# Reading a minibinder interface on an NAD(P)-binding domain

An arginine stands at the end of a helix in the target, offering a positive charge beside a largely hydrophobic binding site. The target is the NAD(P)-binding domain-containing protein of Odoribacter splanchnicus, and its partner is an 85-residue minibinder. Every structure and binding effect described here is computed, with nothing measured.

Target sequence: MKITIIGAGNIGGAIARGLVRGGVFNASDITCTDLMQANLDRLLSADACFNVSQDNPTAIQGADLVVIAVKPWRVEAVIDEIRGALDYERQSVVSVAAGIPFERLLRYFTKDAVTRYLPCS

Starting binder: GLSEEERAAKARKRLKRHRKVLRKIARVNAALAKNPEFYALMDPETAEQYRAMFAEGGGLPVFDLGGYLSPLPDLFEEDDDDDDD

This is the structural model for those sequences.
Amino acid sequence: MKITIIGAGNIGGAIARGLVRGGVFNASDITCTDLMQANLDRLLSADACFNVSQDNPTAIQGADLVVIAVKPWRVEAVIDEIRGALDYERQSVVSVAAGIPFERLLRYFTKDAVTRYLPCS
Amino acid sequence: GLSEEERAAKARKRLKRHRKVLRKIARVNAALAKNPEFYALMDPETAEQYRAMFAEGGGLPVFDLGGYLSPLPDLFEEDDDDDDD
């Protein structure tokens, strides 16, 4: 199972390192992204086997789990960036951004108010 | 369109994959809940929110975008089929 963590600042970096330390993922199965190369360099200094990227749409390809670990005010922009690249049938999304309710996250993904149903045809 | 049987099979497959992810997330939650580094980089109020979420709130929220707003499929079935993990 592969995981991509979007946001490698304080929270995202701690998640990535903690998952390796806890034996939950190998570092080679973790991809971390950040706009700031310095955050990615710090992560690689802790474990050179981490995969890193500054490009969110590329980084989520092949992941089973996508973690949004950016500051709450950046969540909408991140989702706007990745929305077209997600495999909605395969990938699951986790939000670490406290204070953003589920229905708001869903509106960012759909950019509408329509509730999505599995159709009965 | 899809038959009722085909829709039910697709929903069960999605749910099975989602359960596999949830089991992995349970391990993620456990590792983070006990990780001092995870908390040391946050203010005390934020750290307390995460501690409460892990202790009482069921951990980090997860959603499956392909099925997250559909009626939940019947959860009585869980196959032990081959999962790639």

That arginine is target R21, which, with target R17, meets the binder's second helix. The binder's first helix lies across target M1, V24, F25 and L65, while a loop and the fourth helix cover target Y88, V93, V94 and F102. Each round applies two edits to the best design so far and is judged against it.

## The first helix and the hydrophobic face

Round 1 makes R17→E and K24→L, both in the first helix, and the variant is predicted to bind worse. Binder R17 hydrogen-bonds to the backbone of target E89 and rests against target R90, whereas glutamate holds no lasting contact. Leucine at 24 still meets target M1 and F25 but cannot reproduce lysine's hydrogen bond to the target V24 backbone. Either loss could account for the drop.

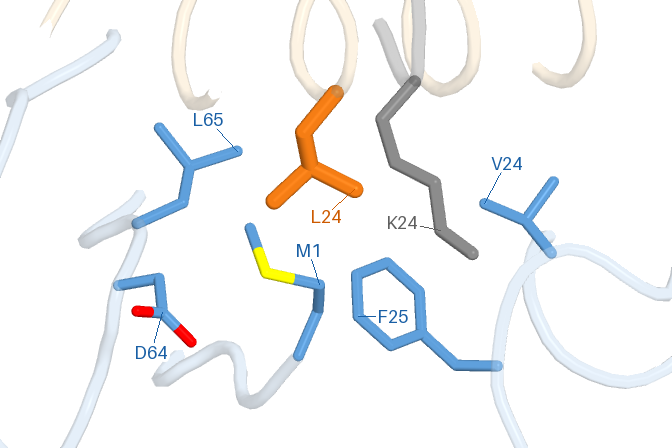
K24→L near target M1, V24 and F25, with the old side chain gray, the new one orange and target residues blue. Dashes in these pictures mark polar contacts in a single prediction; only those that persist from model to model count as bonds in the text.

In round 2, V62→M with L65→M scores below the starting design. Originally, loop residue V62 touches target V94, and binder L65, in the fourth helix, sits against target Y88 and F109. Flexible methionines may fit less snugly, but the variant cannot be placed reliably, so this remains a guess.

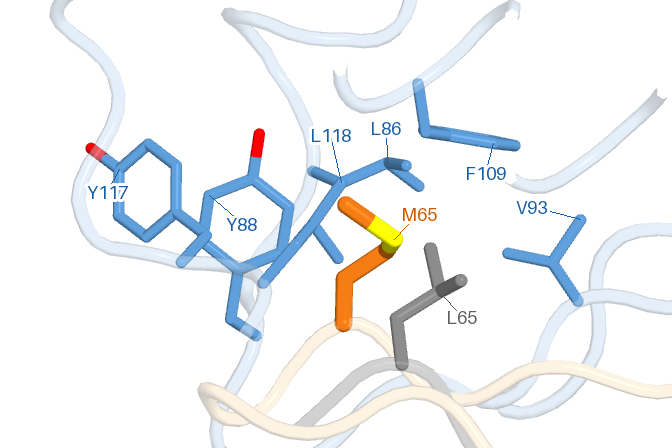
Binder L65→M beside target Y88, V93 and F109.

## The arginine patch and the binder's outskirts

Round 3 pairs R14→I with E37→T, and predicted affinity is far lower. Binder R14, in the first helix, only grazes target E89, while E37 in the second helix forms salt bridges with target R17 and R21. A short, neutral threonine cannot supply these, which is the likelier problem, although the new binding mode is uncertain.

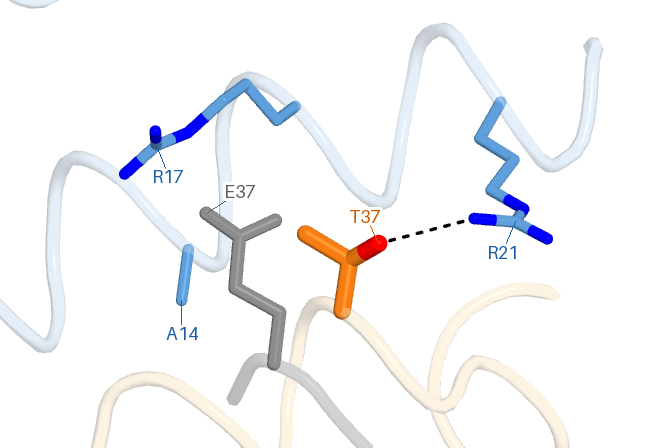
E37→T facing target A14, R17 and R21.

S3→Q and S70→V, in round 4, are together predicted to be harmful. Both lie in binder loops, and neither has a persistent target contact before or after. The contacts do not explain this result.

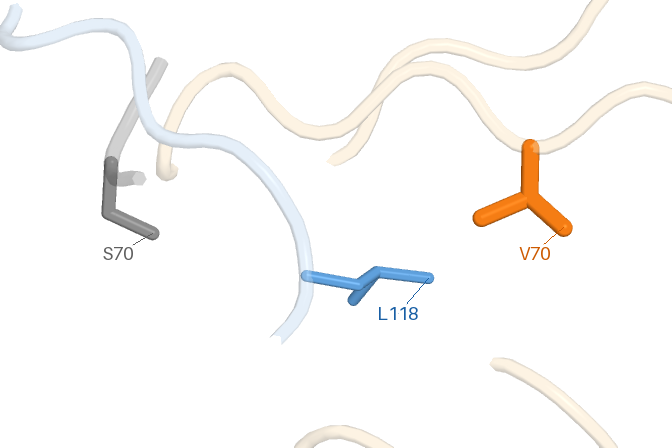
S70→V near target L118, with the old binder laid onto the new pose.

With V21→D and E37→Y, round 5 scores far below the starting design. Binder V21, in the first helix, brushes target M1, L65 and S92, mostly nonpolar company for an aspartate. Tyrosine at 37 removes the charge that pairs with the target arginines. Both are plausible costs, though no dependable pose emerges to check them against.

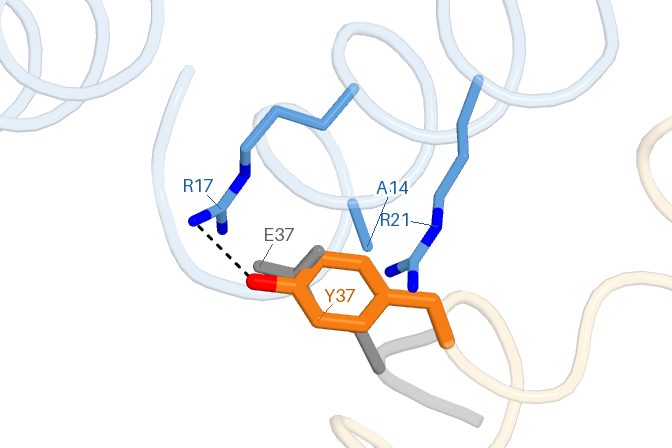
E37→Y beside target A14, R17 and R21.

Round 6 brings L69→F and D85→E, and predicted affinity is about unchanged. In the fourth helix, L69 skims target F102 and L106, while phenylalanine settles against target T110. The binder's terminal residue gives up a faint touch on target M1, and binder M42 leaves target I11. These changes may simply cancel, and the edits are not kept.

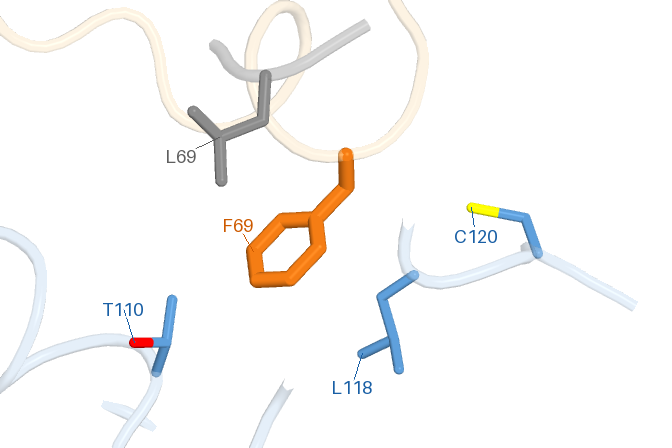
L69→F near target T110, L118 and C120, with the old binder laid onto the new pose.

## The second helix and the loops

In round 7, the variant carrying F38→A and D64→P is predicted to bind far worse. Binder F38, in the second helix, covers target A14 and I15, and loop residue D64 lies at the fringe of target Y88, Q91 and S92. Alanine removes a broad nonpolar surface, and proline could distort the loop. With the variant's placement unresolved, neither explanation can be singled out.

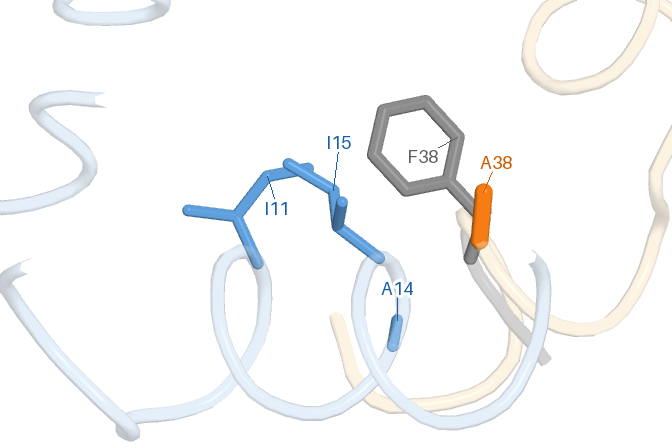
F38→A opposite target I11, A14 and I15.

Round 8 tries E37→Q and F38→L, and predicted affinity is lower. Glutamine keeps glutamate's shape without the charge that attracts target R17 and R21, and leucine offers target A14 and I15 less surface than phenylalanine. The pose is doubtful, but the result suggests that even close substitutes fall short somewhere in this pair.

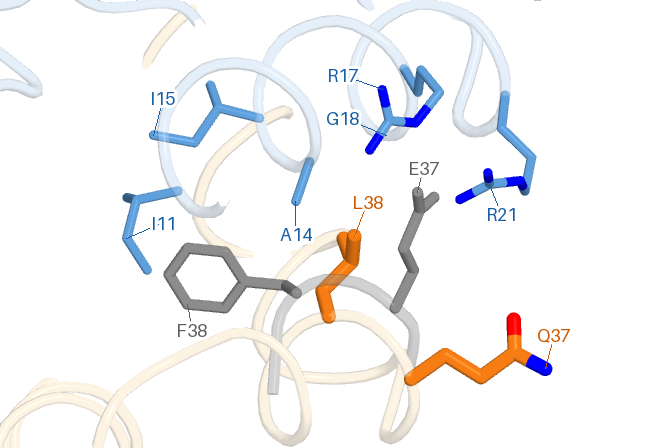
E37→Q and F38→L near target A14, I15, R17 and R21, with the variant laid onto the earlier design's pose.

R7→M and D84→M, in round 9, are predicted to be harmless but bring no gain. Position 7 in the first helix and position 84 in the tail lack stable target contacts with either side chain. Binder L69 picks up target Y88 to no evident effect, and the starting design stays.

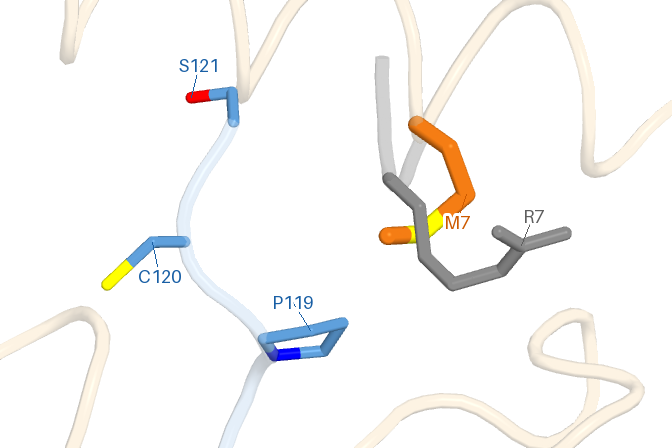
R7→M shown with target P119, C120 and S121.

Round 10 combines G1→L with V62→I and scores below the starting design. Binder G1 has no regular partner, whereas V62 leans on target V94. The variant's pose is unreliable, but both larger replacements at 62 now accompany a decline, hinting that space there is limited.

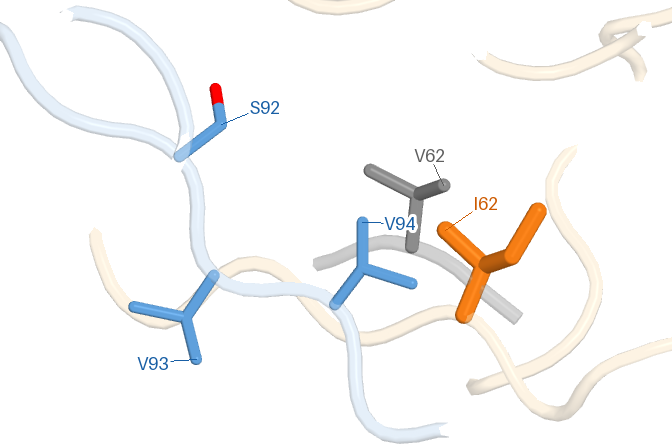
V62→I alongside target S92, V93 and V94.

## Along the target's arginine-bearing helix

Round 11 introduces R27→E and L41→Q, and the variant is predicted to bind better. In the first helix, glutamate at 27 stays against target V24 but lacks arginine's hydrogen bond to the target G23 backbone. In the second, glutamine at 41 keeps leucine's contact with target N10 and adds target I11. Some packing disappears elsewhere, including binder M42 on target I11 and binder Y50 on target V96. A polar residue may suit position 41, though the contacts give no clear account of the gain. Both edits are carried forward.

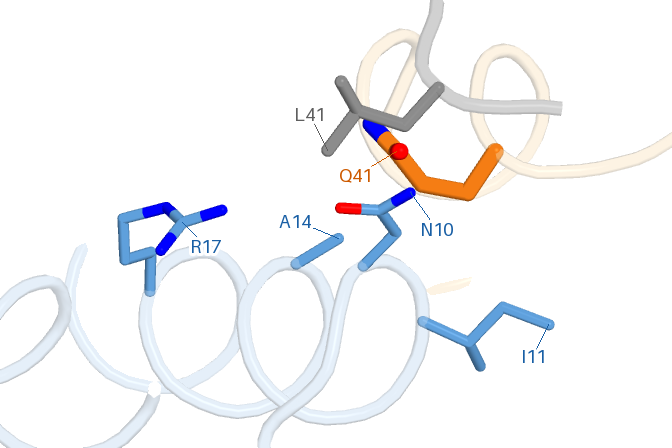
L41→Q near target N10, I11, A14 and R17.

In round 12, E37→L with Y68→L scores below the best design so far. Leucine at 37 forfeits the salt bridges to target R17 and R21 and hardly reaches target A14. In the fourth helix, Y68 rests on target L106, which leucine only brushes. Lost charge pairing and thinner packing may both contribute.

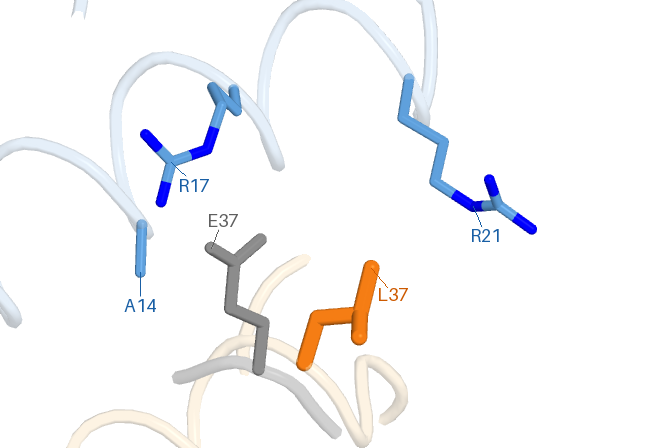
E37→L facing target A14, R17 and R21.

Round 13 makes N35→W and L65→M, leaving predicted affinity about level. Loop residue N35 hydrogen-bonds to target R21 and the target A14 backbone, whereas tryptophan spreads over target A14, R17, G18 and R21. Methionine at 65 retains target Y88 and F109 and adds target V93. Binder E37, however, loses its salt bridge to target R21, perhaps offsetting the extra packing. The edits are not adopted, but methionine's apparent acceptability here shifts suspicion in round 2 toward V62→M.

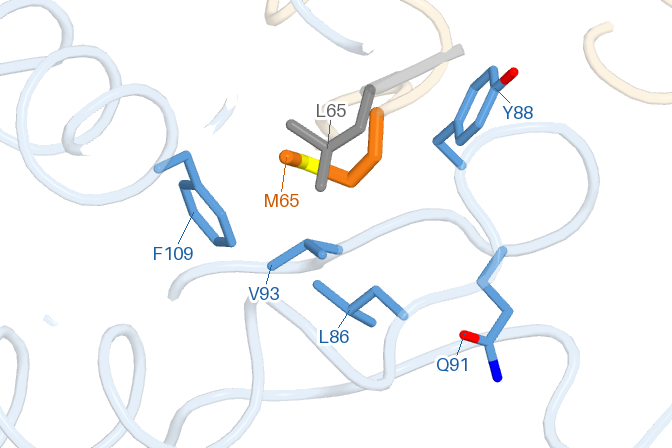
Binder L65→M among target Y88, V93 and F109.

## The middle of the first helix

K24→F and I25→L, in round 14, give a far lower predicted affinity. Phenylalanine keeps target F25 but trades target M1 and the hydrogen bond to the target V24 backbone for target I3, L19 and L65. Leucine at 25 holds target V94 and loses target L65. The binder shifts, and its E37 no longer bridges to target R17. New hydrophobic contacts seem a poor bargain when they come with displacement of the remaining interface.

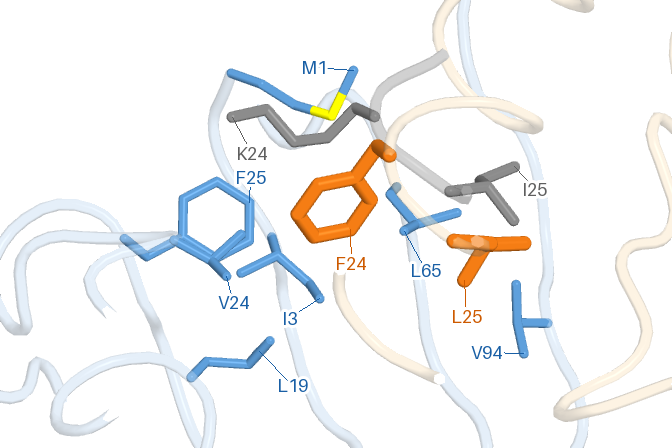
K24→F and I25→L among target I3, L19, F25, L65 and V94.

Round 15 tests V21→P with N35→H, a pair predicted to be very harmful. Proline presses on target M1, V24 and F25, where valine made only glancing contacts nearby, but the binder moves and its K24 loses hold of those same residues. Histidine at 35 keeps none of asparagine's hydrogen bonds to the target. Proline lacks the backbone NH that a helix relies on, so distortion of the first helix is a plausible contributor.

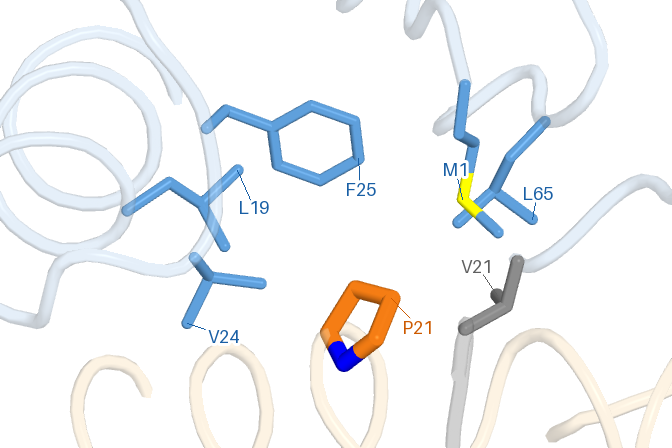
V21→P near target M1, V24 and F25, with the old binder laid onto the new pose.

## The connecting loops and the fourth helix

With N35→D and F63→L, round 16 scores above the best design so far. Aspartate replaces asparagine's hydrogen bonds with a salt bridge to target R21. Leucine at loop position 63 preserves the backbone hydrogen bond with target V93 and the packing on target V93, F102 and L105, while releasing target L106. The pose shifts, with binder L32 moving from target I15 to G18 and binder I25 leaving target V94. Added negative charge beside the arginine is a reasonable explanation, though the edits are not separated. Both are carried forward.

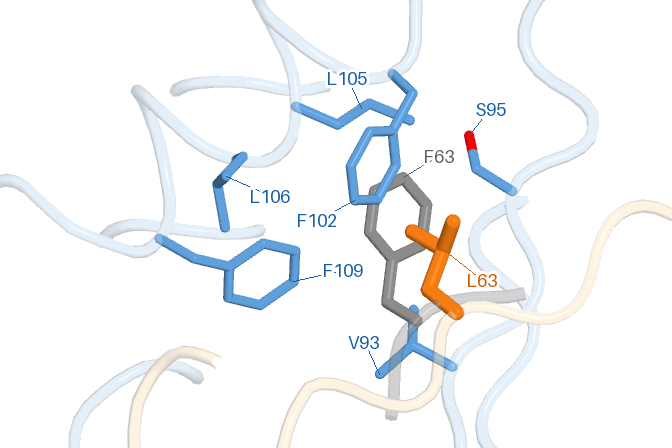
F63→L against target V93, F102, L105 and L106.

Round 17 applies L65→R and L72→F, and the variant is predicted to bind far worse. Binder L65 nestles among target Y88, V93 and F109, where arginine finds no lasting hold. Loop residue L72 just reaches target L118, and phenylalanine has no stable partner. The binder shifts, and its Y68 leaves target F102 and L106. A charge on this hydrophobic patch probably unseats the fourth helix.

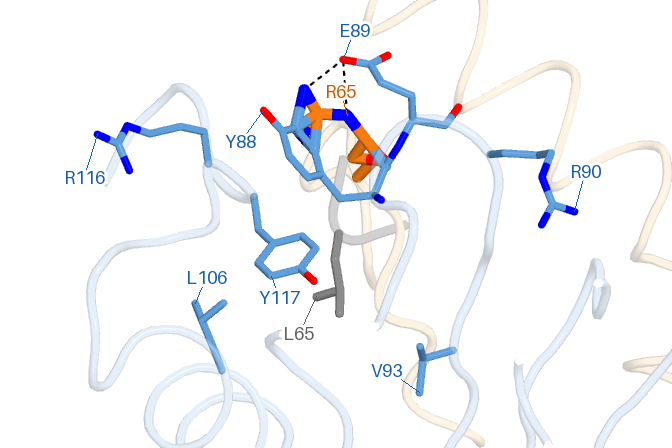
Binder L65→R near target Y88, V93 and L106.

In round 18, Q41→E and L63→F score about the same as the best design so far. Glutamate stays on target A14 and exchanges glutamine's hydrogen bond to target R17 for salt bridges with target R17 and R21. Phenylalanine keeps target F102, L105 and the backbone bond to target V93, but loses the packing on V93. Position 63 seems to accept either side chain, and more salt bridges do not guarantee a predicted gain. Neither edit is kept.

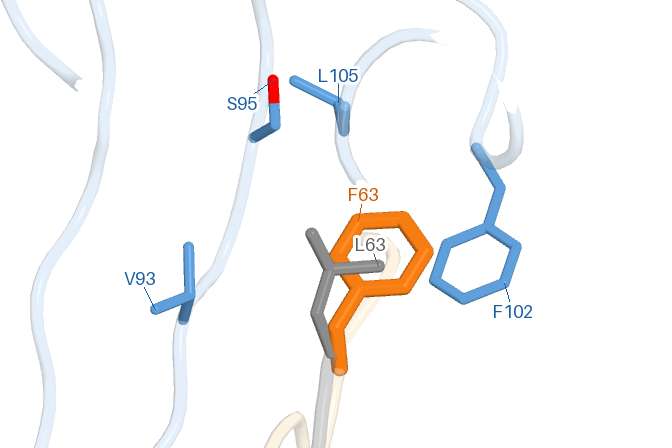
L63→F beside target V93, S95, F102 and L105.

Round 19 makes K24→W and L69→Y, and predicted affinity is far lower. Tryptophan touches only target M1, giving up lysine's packing on target V24 and F25 and its hydrogen bond to the V24 backbone. Tyrosine at 69 retains target Y88 but loses target T110. Every replacement of binder K24 loses that bond and accompanies a decline, which suggests that it matters, although none is tested alone.

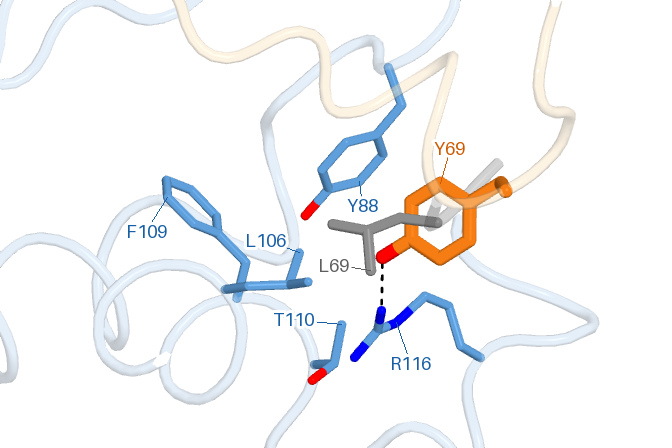
L69→Y near target Y88, F109 and T110.

## The interface as a whole

The best design overall comes from round 16. It carries R27→E, N35→D, L41→Q and F63→L, has a confidently modelled interface, and is predicted to bind far better than the starting design.

Final binder: GLSEEERAAKARKRLKRHRKVLRKIAEVNAALAKDPEFYAQMDPETAEQYRAMFAEGGGLPVLDLGGYLSPLPDLFEEDDDDDDD

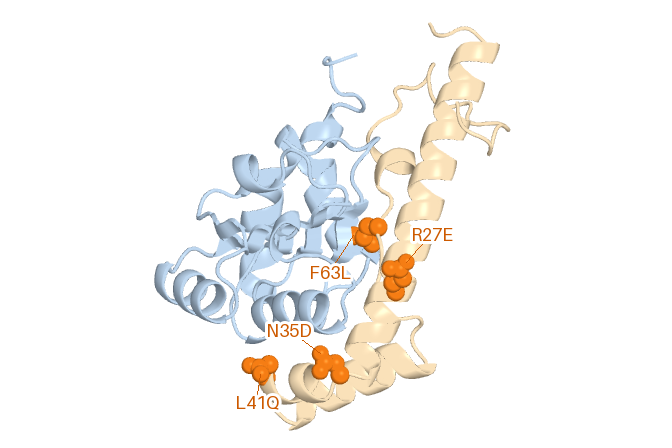
The final complex, with the target pale blue, the binder pale orange and side chains that differ from the start as orange spheres.

Because the edits come in pairs, the lessons for single positions are inferences. Opposite target R17 and R21, the predictions favor acidic and polar side chains: aspartate at binder position 35, glutamate at 37, and glutamine or glutamate at 41. Beside these, they favor keeping binder F38 over target A14 and I15. Along the first helix, they favor binder R17 and K24, long side chains that can both pack against the target and donate hydrogen bonds to its backbone.

On the hydrophobic face, the predictions favor a compact valine at binder position 62, leucine or phenylalanine at 63, leucine or perhaps methionine at 65, and tyrosine at 68. Backbone hydrogen bonds from binder positions 63 and 66 to target V93 and Y88 accompany this packing. The predictions argue against removing the charge at 37, placing charge at 21 or 65, putting proline at 21 or 64, and exchanging binder K24 for a hydrophobic side chain.